The starting design is a 77-residue helical minibinder that rests its first helix, the loop after it and part of its third helix against pyridoxine/pyridoxamine 5'-phosphate oxidase from Streptomyces. The structures and effects described here are a model's predictions, plausible but not verified by experiment.

Target sequence: MTPFGGFDSVTTSLLDDKNFATLATVNPDGGPQTSVVWYVREGDTVLISVTANRKKARNIERDPRVSLAVFDLSNPYRSAEIRGTAELLPDPDKVLPKRLSQRYLGEDPPPETASRLIVRITPERVNGFTV

Starting binder sequence: SVKEAYEKVFFLAVNFIFDNDDNPDMSPEKLERKKKETAKALIEAMKLYQIYLETGDEGIEKELESLLSQVKDIIRQ

In silico complex, binder last:
């Protein structure tokens, strides 16, 4: 197993393009839970915004192991799996939902009262594929 | 642009439809109905975008913006 030394240029380009990610988290019984999420790369990490009461947030709090799959919507033969560890960070000013809404929709999100957390994924293994 | 209006519908709708996590803020029945309504709007947007690709009709942007508003209303109610 090769230690993670940062995203290569292909994976960086894939993550910096506007795509979806599928996030896998670990349920209490050890089984997987997946959901489609918006994301943004920040250096050698990936950030996802979640509301604090969602299952993915509870799963990560208990078991920080995650996997993230991304494929290029314009070329589905370009993809990556990112395995790593997630941490939950407070986002009281809801900076990340605003950043994500601007990235994906070009506009701010509506006001919301739900609490938001940042899921910061530190990769440990990246399995990229391209044809 | 037409492509940008389509992409906004696409990214918003897919994100909502395939959020397969639990949602403690609404009943499963209400969530399922909203996902089905959102999927219908997305299908319509895909048909309109295909027409744009075939015809170049820039007037489709207005129709896609209307669908975007409809999706926002469904999701945010």
């Amino acid at each position: 197993m090769t230690p993670f030394g940062g995203f290569d240029s292909v994976t960086t380009s894939l993550l910096d393009d506007k795509n979806f990610a599928t996030l896998a988290t670990v349920n209490p019984d050890g089984g997987p839970q997946t959901s489609v999420v918006w994301y943004v790369r920040e250096g050698d990490t990936v950030l996802i915004s979640v509301t604090a009461n969602r299952k993915k947030a509870r799963n990560i709090e208990r078991d920080p192991r995650v996997s993230l799959a991304v494929f290029d919507l314009s070329n589905p033969y370009r993809s990556a799996e990112i395995r790593g560890t997630a941490e939950l960070l407070p986002d009281p000013d809801k900076v990340l939902p605003k950043r994500l809404s601007q990235r994906y929709l070009g506009e701010d999100p509506p006001p919301e009262t739900a609490s938001r957390l940042i899921v910061r994924i530190t990769p440990e293994r990246v399995n990229g594929f391209t044809v | 642009s037409v492509k940008e209006a389509y992409e906004k519908v696409f990214f918003l709708a897919v994100n909502f439809i395939f959020d397969n996590d639990d949602n403690p803020d609404m009943s499963p029945e209400k969530l399922e109905r909203k996902k089905k309504e959102t999927a219908k709007a997305l299908i319509e947007a895909m048909k309109l975008y295909q027409i744009y690709l075939e015809t170049g009709d820039e007037g489709i942007e207005k129709e896609l913006e209307s669908l975007l508003s409809q999706v926002k209303d469904i999701i945010r109610q």

On the binder's first helix, Phe10, Phe11 and Val14 gather around the target's Phe20, while Lys8 and Leu12 lean on its Leu105. Binder Asn15 lies against target Trp38, and binder Phe18 makes a backbone hydrogen bond with target Val36. The binder's aspartate-rich loop faces the target's basic Arg54, Lys55, Lys56 and Arg58, and its third helix reaches target Glu107 and Pro110. Each candidate adds mutations to the incumbent, the best design so far, and is compared with it.

Is the candidate with N20D and L68Y predicted to bind worse than the starting design? No, better, and it becomes the incumbent. In the binder's loop, Asn20 had a backbone hydrogen bond to target Gln33, whereas Asp20 forms a salt bridge with target Lys56 and hydrogen bonds to its backbone. On the third helix, Leu68 had no lasting contact, but Tyr68 lies against target Glu107 and hydrogen bonds to it. Both suit their charged partners, so either could explain the gain.

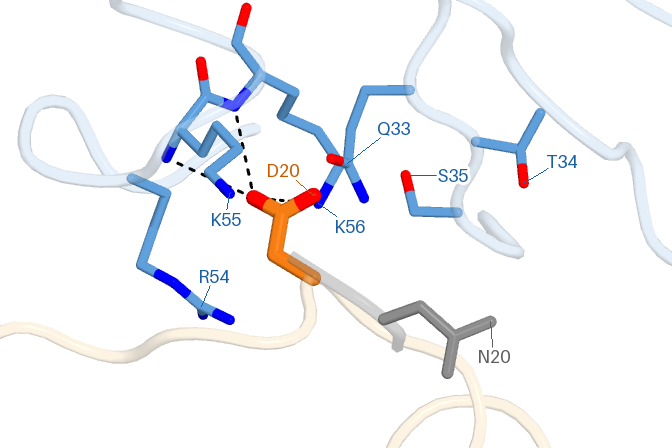
N20D near target Gln33 to Ser35 and Arg54 to Lys56, with the old side chain in gray, the new in orange and the target's residues in blue. These views use one predicted model apiece and draw its polar contacts as dashes; a bond that most other predictions lack is treated as absent in the text.

Is a candidate with F18L and N23R expected to gain or lose affinity? It is expected to gain, and both mutations are kept. At the end of the binder's first helix, Leu18 retains the packing and backbone hydrogen bond that Phe18 had with target Val36. In the loop, Asn23 only grazed target Arg54, and Arg23 puts a like charge near it, which would normally repel. Binder Asp20 now also rests on target Ser35, but the contacts leave the gain largely unexplained.

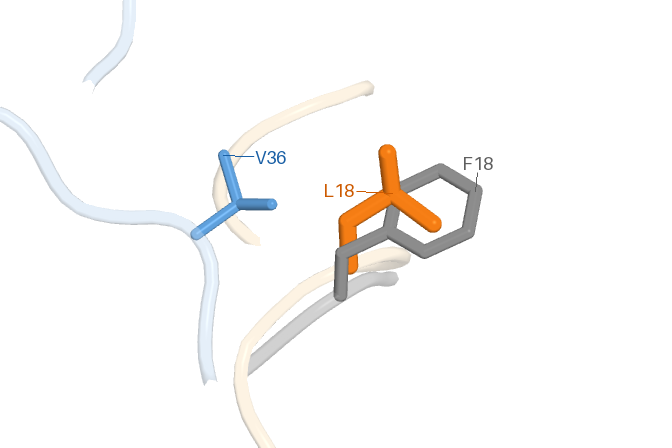
F18L beside target Val36.

How does a candidate with D25S and R76N compare with the incumbent? It probably underperforms, and is set aside. The binder's loop residue Asp25 brushed target Asn53, which Ser25 no longer reliably reaches. On the third helix, the long Arg76 lay against target Pro110, while Asn76 scarcely meets it. Shortening these side chains may cost useful contact at the edges of the site.

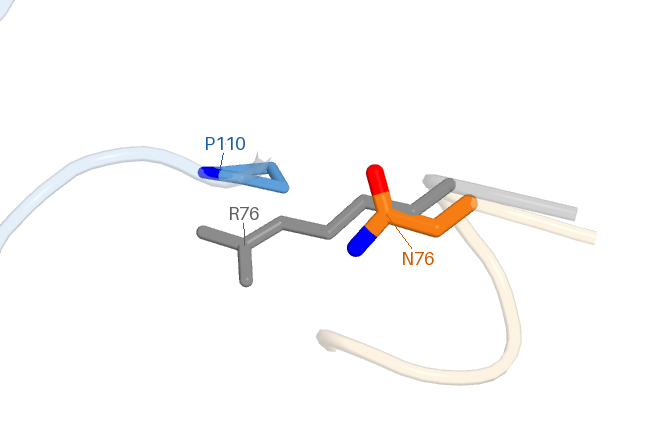
R76N beside target Pro110.

Is a candidate with L12Y and D22W predicted to be a stronger or weaker binder? Much weaker. Binder Tyr12 leans on target Leu105 as Leu12 did. Binder Asp22, however, was hydrogen bonded to target Arg54 and the backbone of Lys55, and Trp22 merely skims Arg54. Binder Leu18 also loses its backbone bond to target Val36. The bulky tryptophan may unseat the loop, though the tyrosine could contribute.

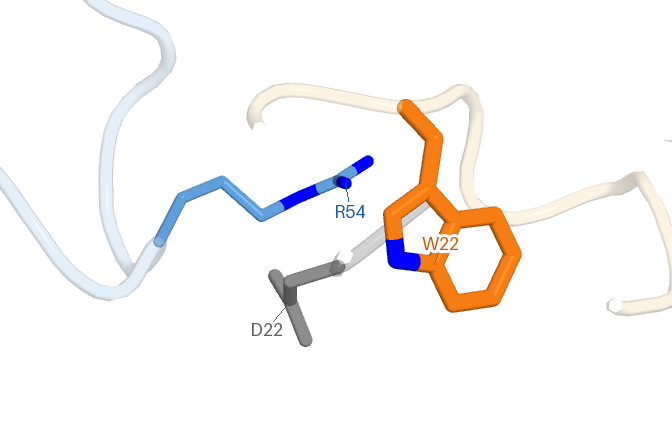
D22W near target Arg54, with the old binder laid onto the new pose.

Is the D20Y candidate expected to bind worse than the incumbent? Yes, far worse. Binder Asp20 bridged to target Arg54 and Lys56, hydrogen bonded to Gln33 and rested on Ser35. Tyr20 makes only glancing contact with target Gln33 to Ser35, and new contacts from binder Asp21 do not make up the loss. This lone mutation suggests that the site favors a small, negatively charged side chain.

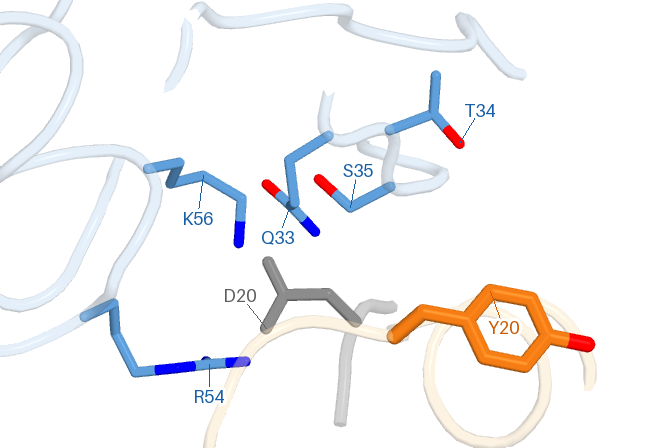
D20Y among target Gln33, Thr34, Ser35, Arg54 and Lys56.

Are K8E and D22Y together predicted to raise or lower affinity? They are predicted to lower it sharply. Binder Lys8 rested on target Leu105, and binder Asp22 held target Arg54 and Lys55. The model cannot place this candidate with confidence, so its new contacts are unknown. Reversing a charge on the helix or removing an acid from the loop could each be responsible.

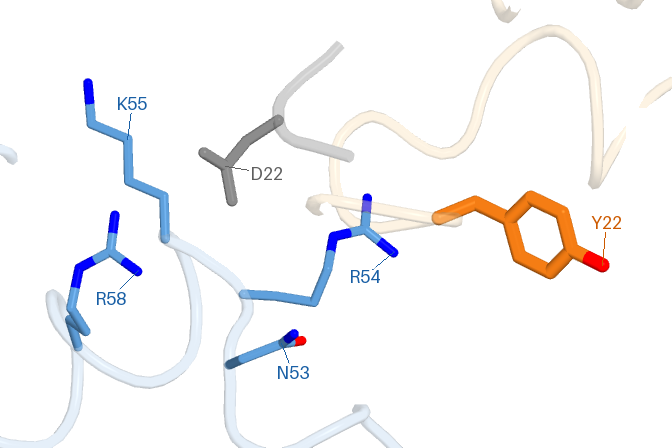
D22Y near target Asn53, Arg54, Lys55 and Arg58, with the candidate laid onto the earlier design's pose.

How does N15V affect the binder? The candidate probably outperforms the incumbent, and takes its place. On the binder's first helix, Asn15 lay against target Trp38, and Val15 contacts both Trp38 and Val37. A compact, branched hydrocarbon seems to fit this nonpolar stretch of the target better than a polar amide, which is costly to shield from water.

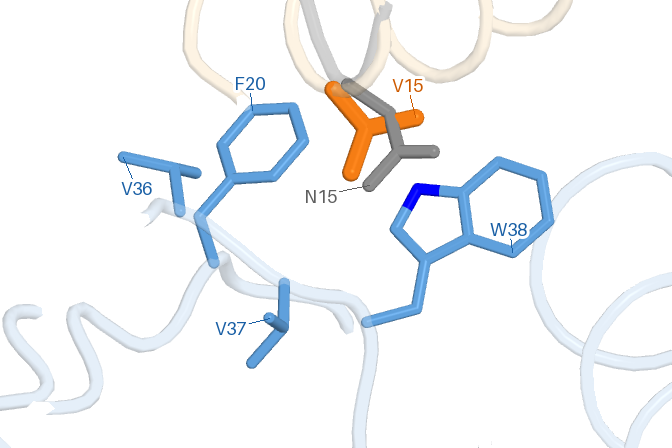
N15V among target Phe20, Val36, Val37 and Trp38.

Do E7Q and L18F make a stronger or weaker binder in the model? A weaker one. On the first helix, binder Glu7 had a salt bridge with target Lys18, and neutral Gln7 hardly reaches it. Binder Phe18 keeps the same contacts with target Val36 as Leu18, although binder Asp20 leaves target Ser35. The missing charge pair is a plausible cause, but the ring may matter too.

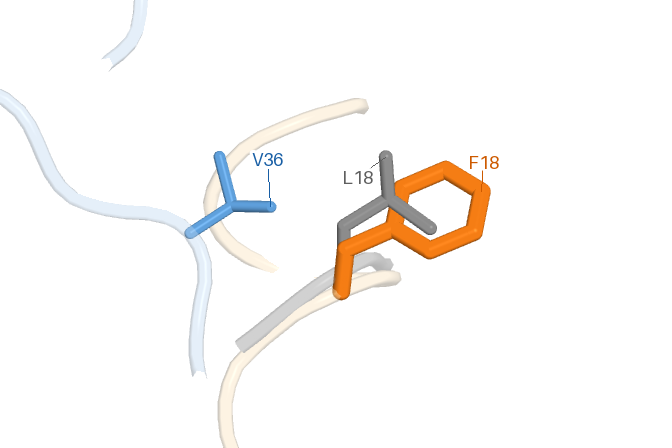
L18F beside target Val36.

Is the L12E candidate predicted to bind worse than the incumbent? Yes, it is worse. Binder Glu12 still lies against target Leu105, as Leu12 did, but binder Lys8 loses its contact there. A carboxylate is probably a poor partner for this greasy side chain, so a contact can persist while becoming less favorable.

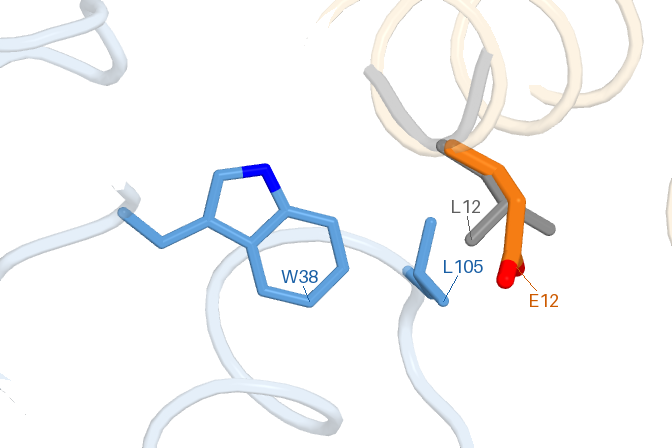
L12E near target Trp38 and Leu105.

Is a candidate with D22Y and Y68E expected to gain or lose affinity? It is expected to lose a great deal. Binder Asp22 held target Arg54 and Lys55 and formed a salt bridge with Arg58, whereas Tyr22 ends up against target Trp38. Binder Asp20 also lets go of target Arg54. On the third helix, Glu68 replaces the tyrosine's hydrogen bond and packing with a like charge near target Glu107. Both mutations look unfavorable, and their effects cannot be separated.

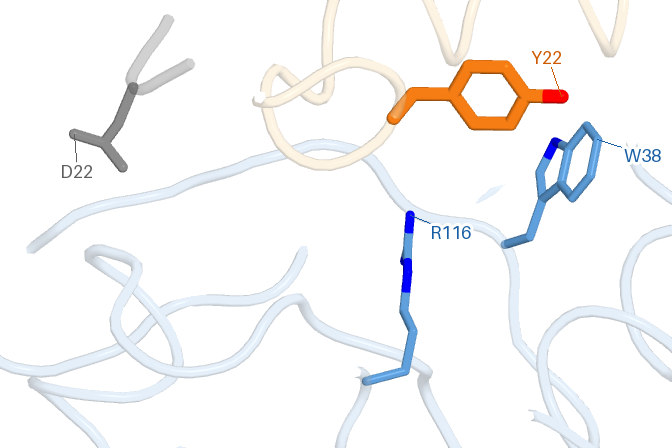
D22Y with target Trp38 and Arg116, the old binder laid onto the new pose.

How does a candidate with L18I and D20K fare against the incumbent? It probably falls far short. Binder Ile18 stays against target Val36 but lacks the backbone hydrogen bond that Leu18 made. Binder Lys20 finds no stable partner where Asp20 paired with target Arg54 and Lys56, and binder Asp19 loses its bridge to Lys56. The basic patch plausibly repels the lysine, though isoleucine may add to the damage.

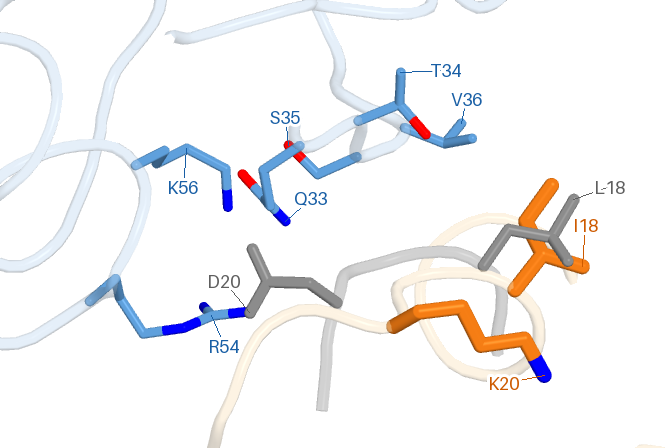
D20K and L18I near target Gln33 to Val36, Arg54 and Lys56.

Is the candidate with L18I alone predicted to bind more strongly or more weakly? More weakly. Binder Ile18 keeps both the packing and the backbone bond with target Val36, while binder Asp20 slips off target Ser35. Isoleucine branches close to the backbone and may subtly distort the exit from the helix. The smaller setback suggests that D20K accounts for much of the previous candidate's loss.

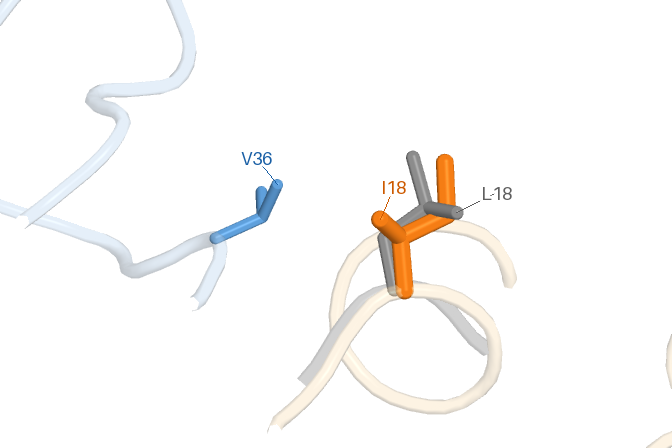
L18I beside target Val36.

Is a candidate with L18M and P24I expected to bind worse than the incumbent? No, about equally well, so the incumbent stays. Binder Met18 preserves leucine's contacts with target Val36. In the loop, Pro24 rested on target Asn53, while Ile24 only brushes Asn53 and Arg58. Binder Asp20 releases target Arg54, but binder Asp19 and Asp21 gain contacts with it, which may compensate.

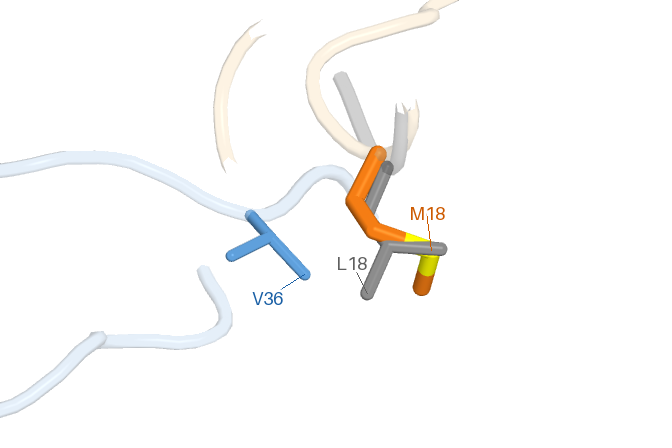
L18M beside target Val36.

Are L18F and P24E together predicted to raise or lower affinity? They are predicted to lower it. Binder Phe18 again keeps the contacts with target Val36. Binder Glu24 gives up proline's contact with target Asn53 and scarcely reaches Arg58, while binder Asp22 loses its hydrogen bonds to target Arg54 and Lys55. The loop may be less well shaped without proline, though phenylalanine could also be the cause.

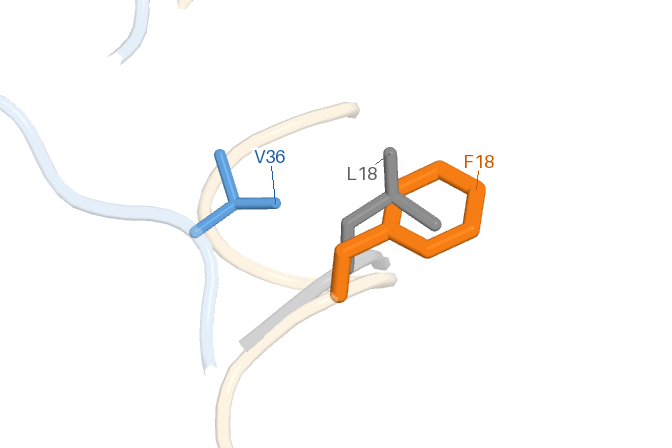
L18F next to target Val36.

How do V15A and K72Q affect the binder? The candidate probably underperforms the incumbent. Binder Ala15 touches target Trp38 but, unlike valine, misses Val37. On the third helix, Gln72 offers target Glu107 a hydrogen bond where Lys72 made a salt bridge. Binder Lys8 gains a bridge to Glu107, but binder Asp20 loses target Arg54. Reduced packing and weaker charge pairing could both contribute.

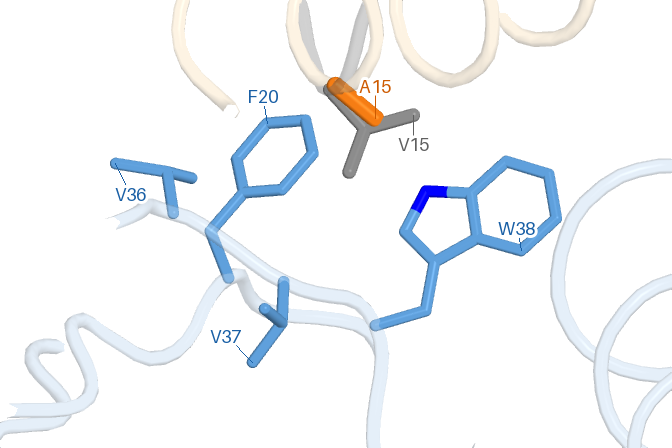
V15A among target Phe20, Val36, Val37 and Trp38.

Do K8L and V15M give a stronger or weaker binder in the model? A weaker one. Binder Leu8 rests on target Leu105 just as Lys8 did. Binder Met15 keeps target Trp38 but loses Val37, and binder Glu7 loses its bridge to target Lys18. Methionine's longer chain may not fill the space as valine does, although K8L cannot be ruled out.

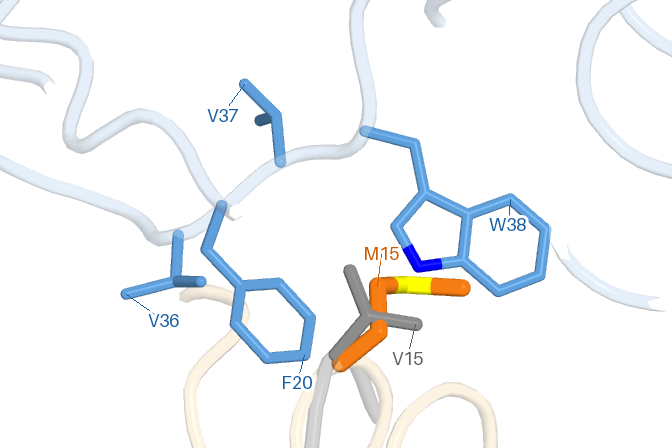
V15M among target Phe20, Val36, Val37 and Trp38.

Is a candidate with V15M and Y68H predicted to bind worse than the incumbent? Yes, it is worse. Binder Met15 again contacts target Trp38 without Val37. Binder His68 keeps a hydrogen bond to target Glu107, but the smaller ring lacks tyrosine's packing. Either loss could matter, and both methionine candidates are consistent with a preference for valine's shape.

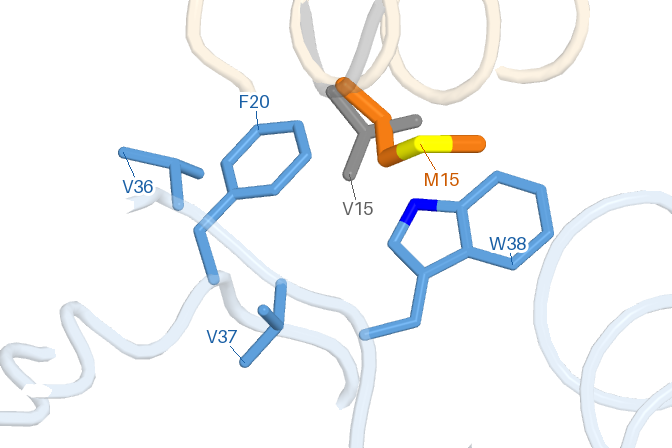
V15M near target Phe20 and Val36 to Trp38.

The best design overall is the incumbent, carrying N15V, F18L, N20D, N23R and L68Y. It has a confidently modelled interface and is predicted to bind far better than the starting design.

Final binder sequence: SVKEAYEKVFFLAVVFILDDDDRPDMSPEKLERKKKETAKALIEAMKLYQIYLETGDEGIEKELESLYSQVKDIIRQ

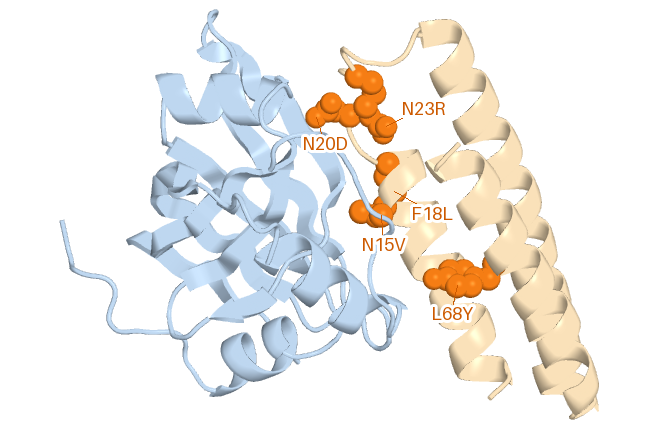
The final complex, with the target in pale blue, the binder in pale orange and the side chains that differ from the start as orange spheres.

For this target, the predictions favor a nonpolar helix face followed by an acidic loop. The binder's Phe10, Phe11 and Val14 cover target Phe20, though none is varied here. Binder position 12 prefers leucine to an acid against target Leu105, and position 15 does best with valine, which reaches both target Val37 and Trp38. At binder position 18, beside target Val36, leucine is favored and methionine may be tolerated, while isoleucine and probably phenylalanine are better avoided.

In the binder's loop, the predictions favor aspartate at 20, facing target Arg54 and Lys56, and at 22, facing Lys55 and Arg58. Every candidate with an aromatic at either position, or lysine at 20, is predicted to bind far worse, although position 22 is never changed alone. With less certainty, since the evidence comes from paired mutations, they favor keeping binder Glu7 against target Lys18, binder Tyr68 and Lys72 against target Glu107, and binder Arg76 against target Pro110, with no acid at binder position 68.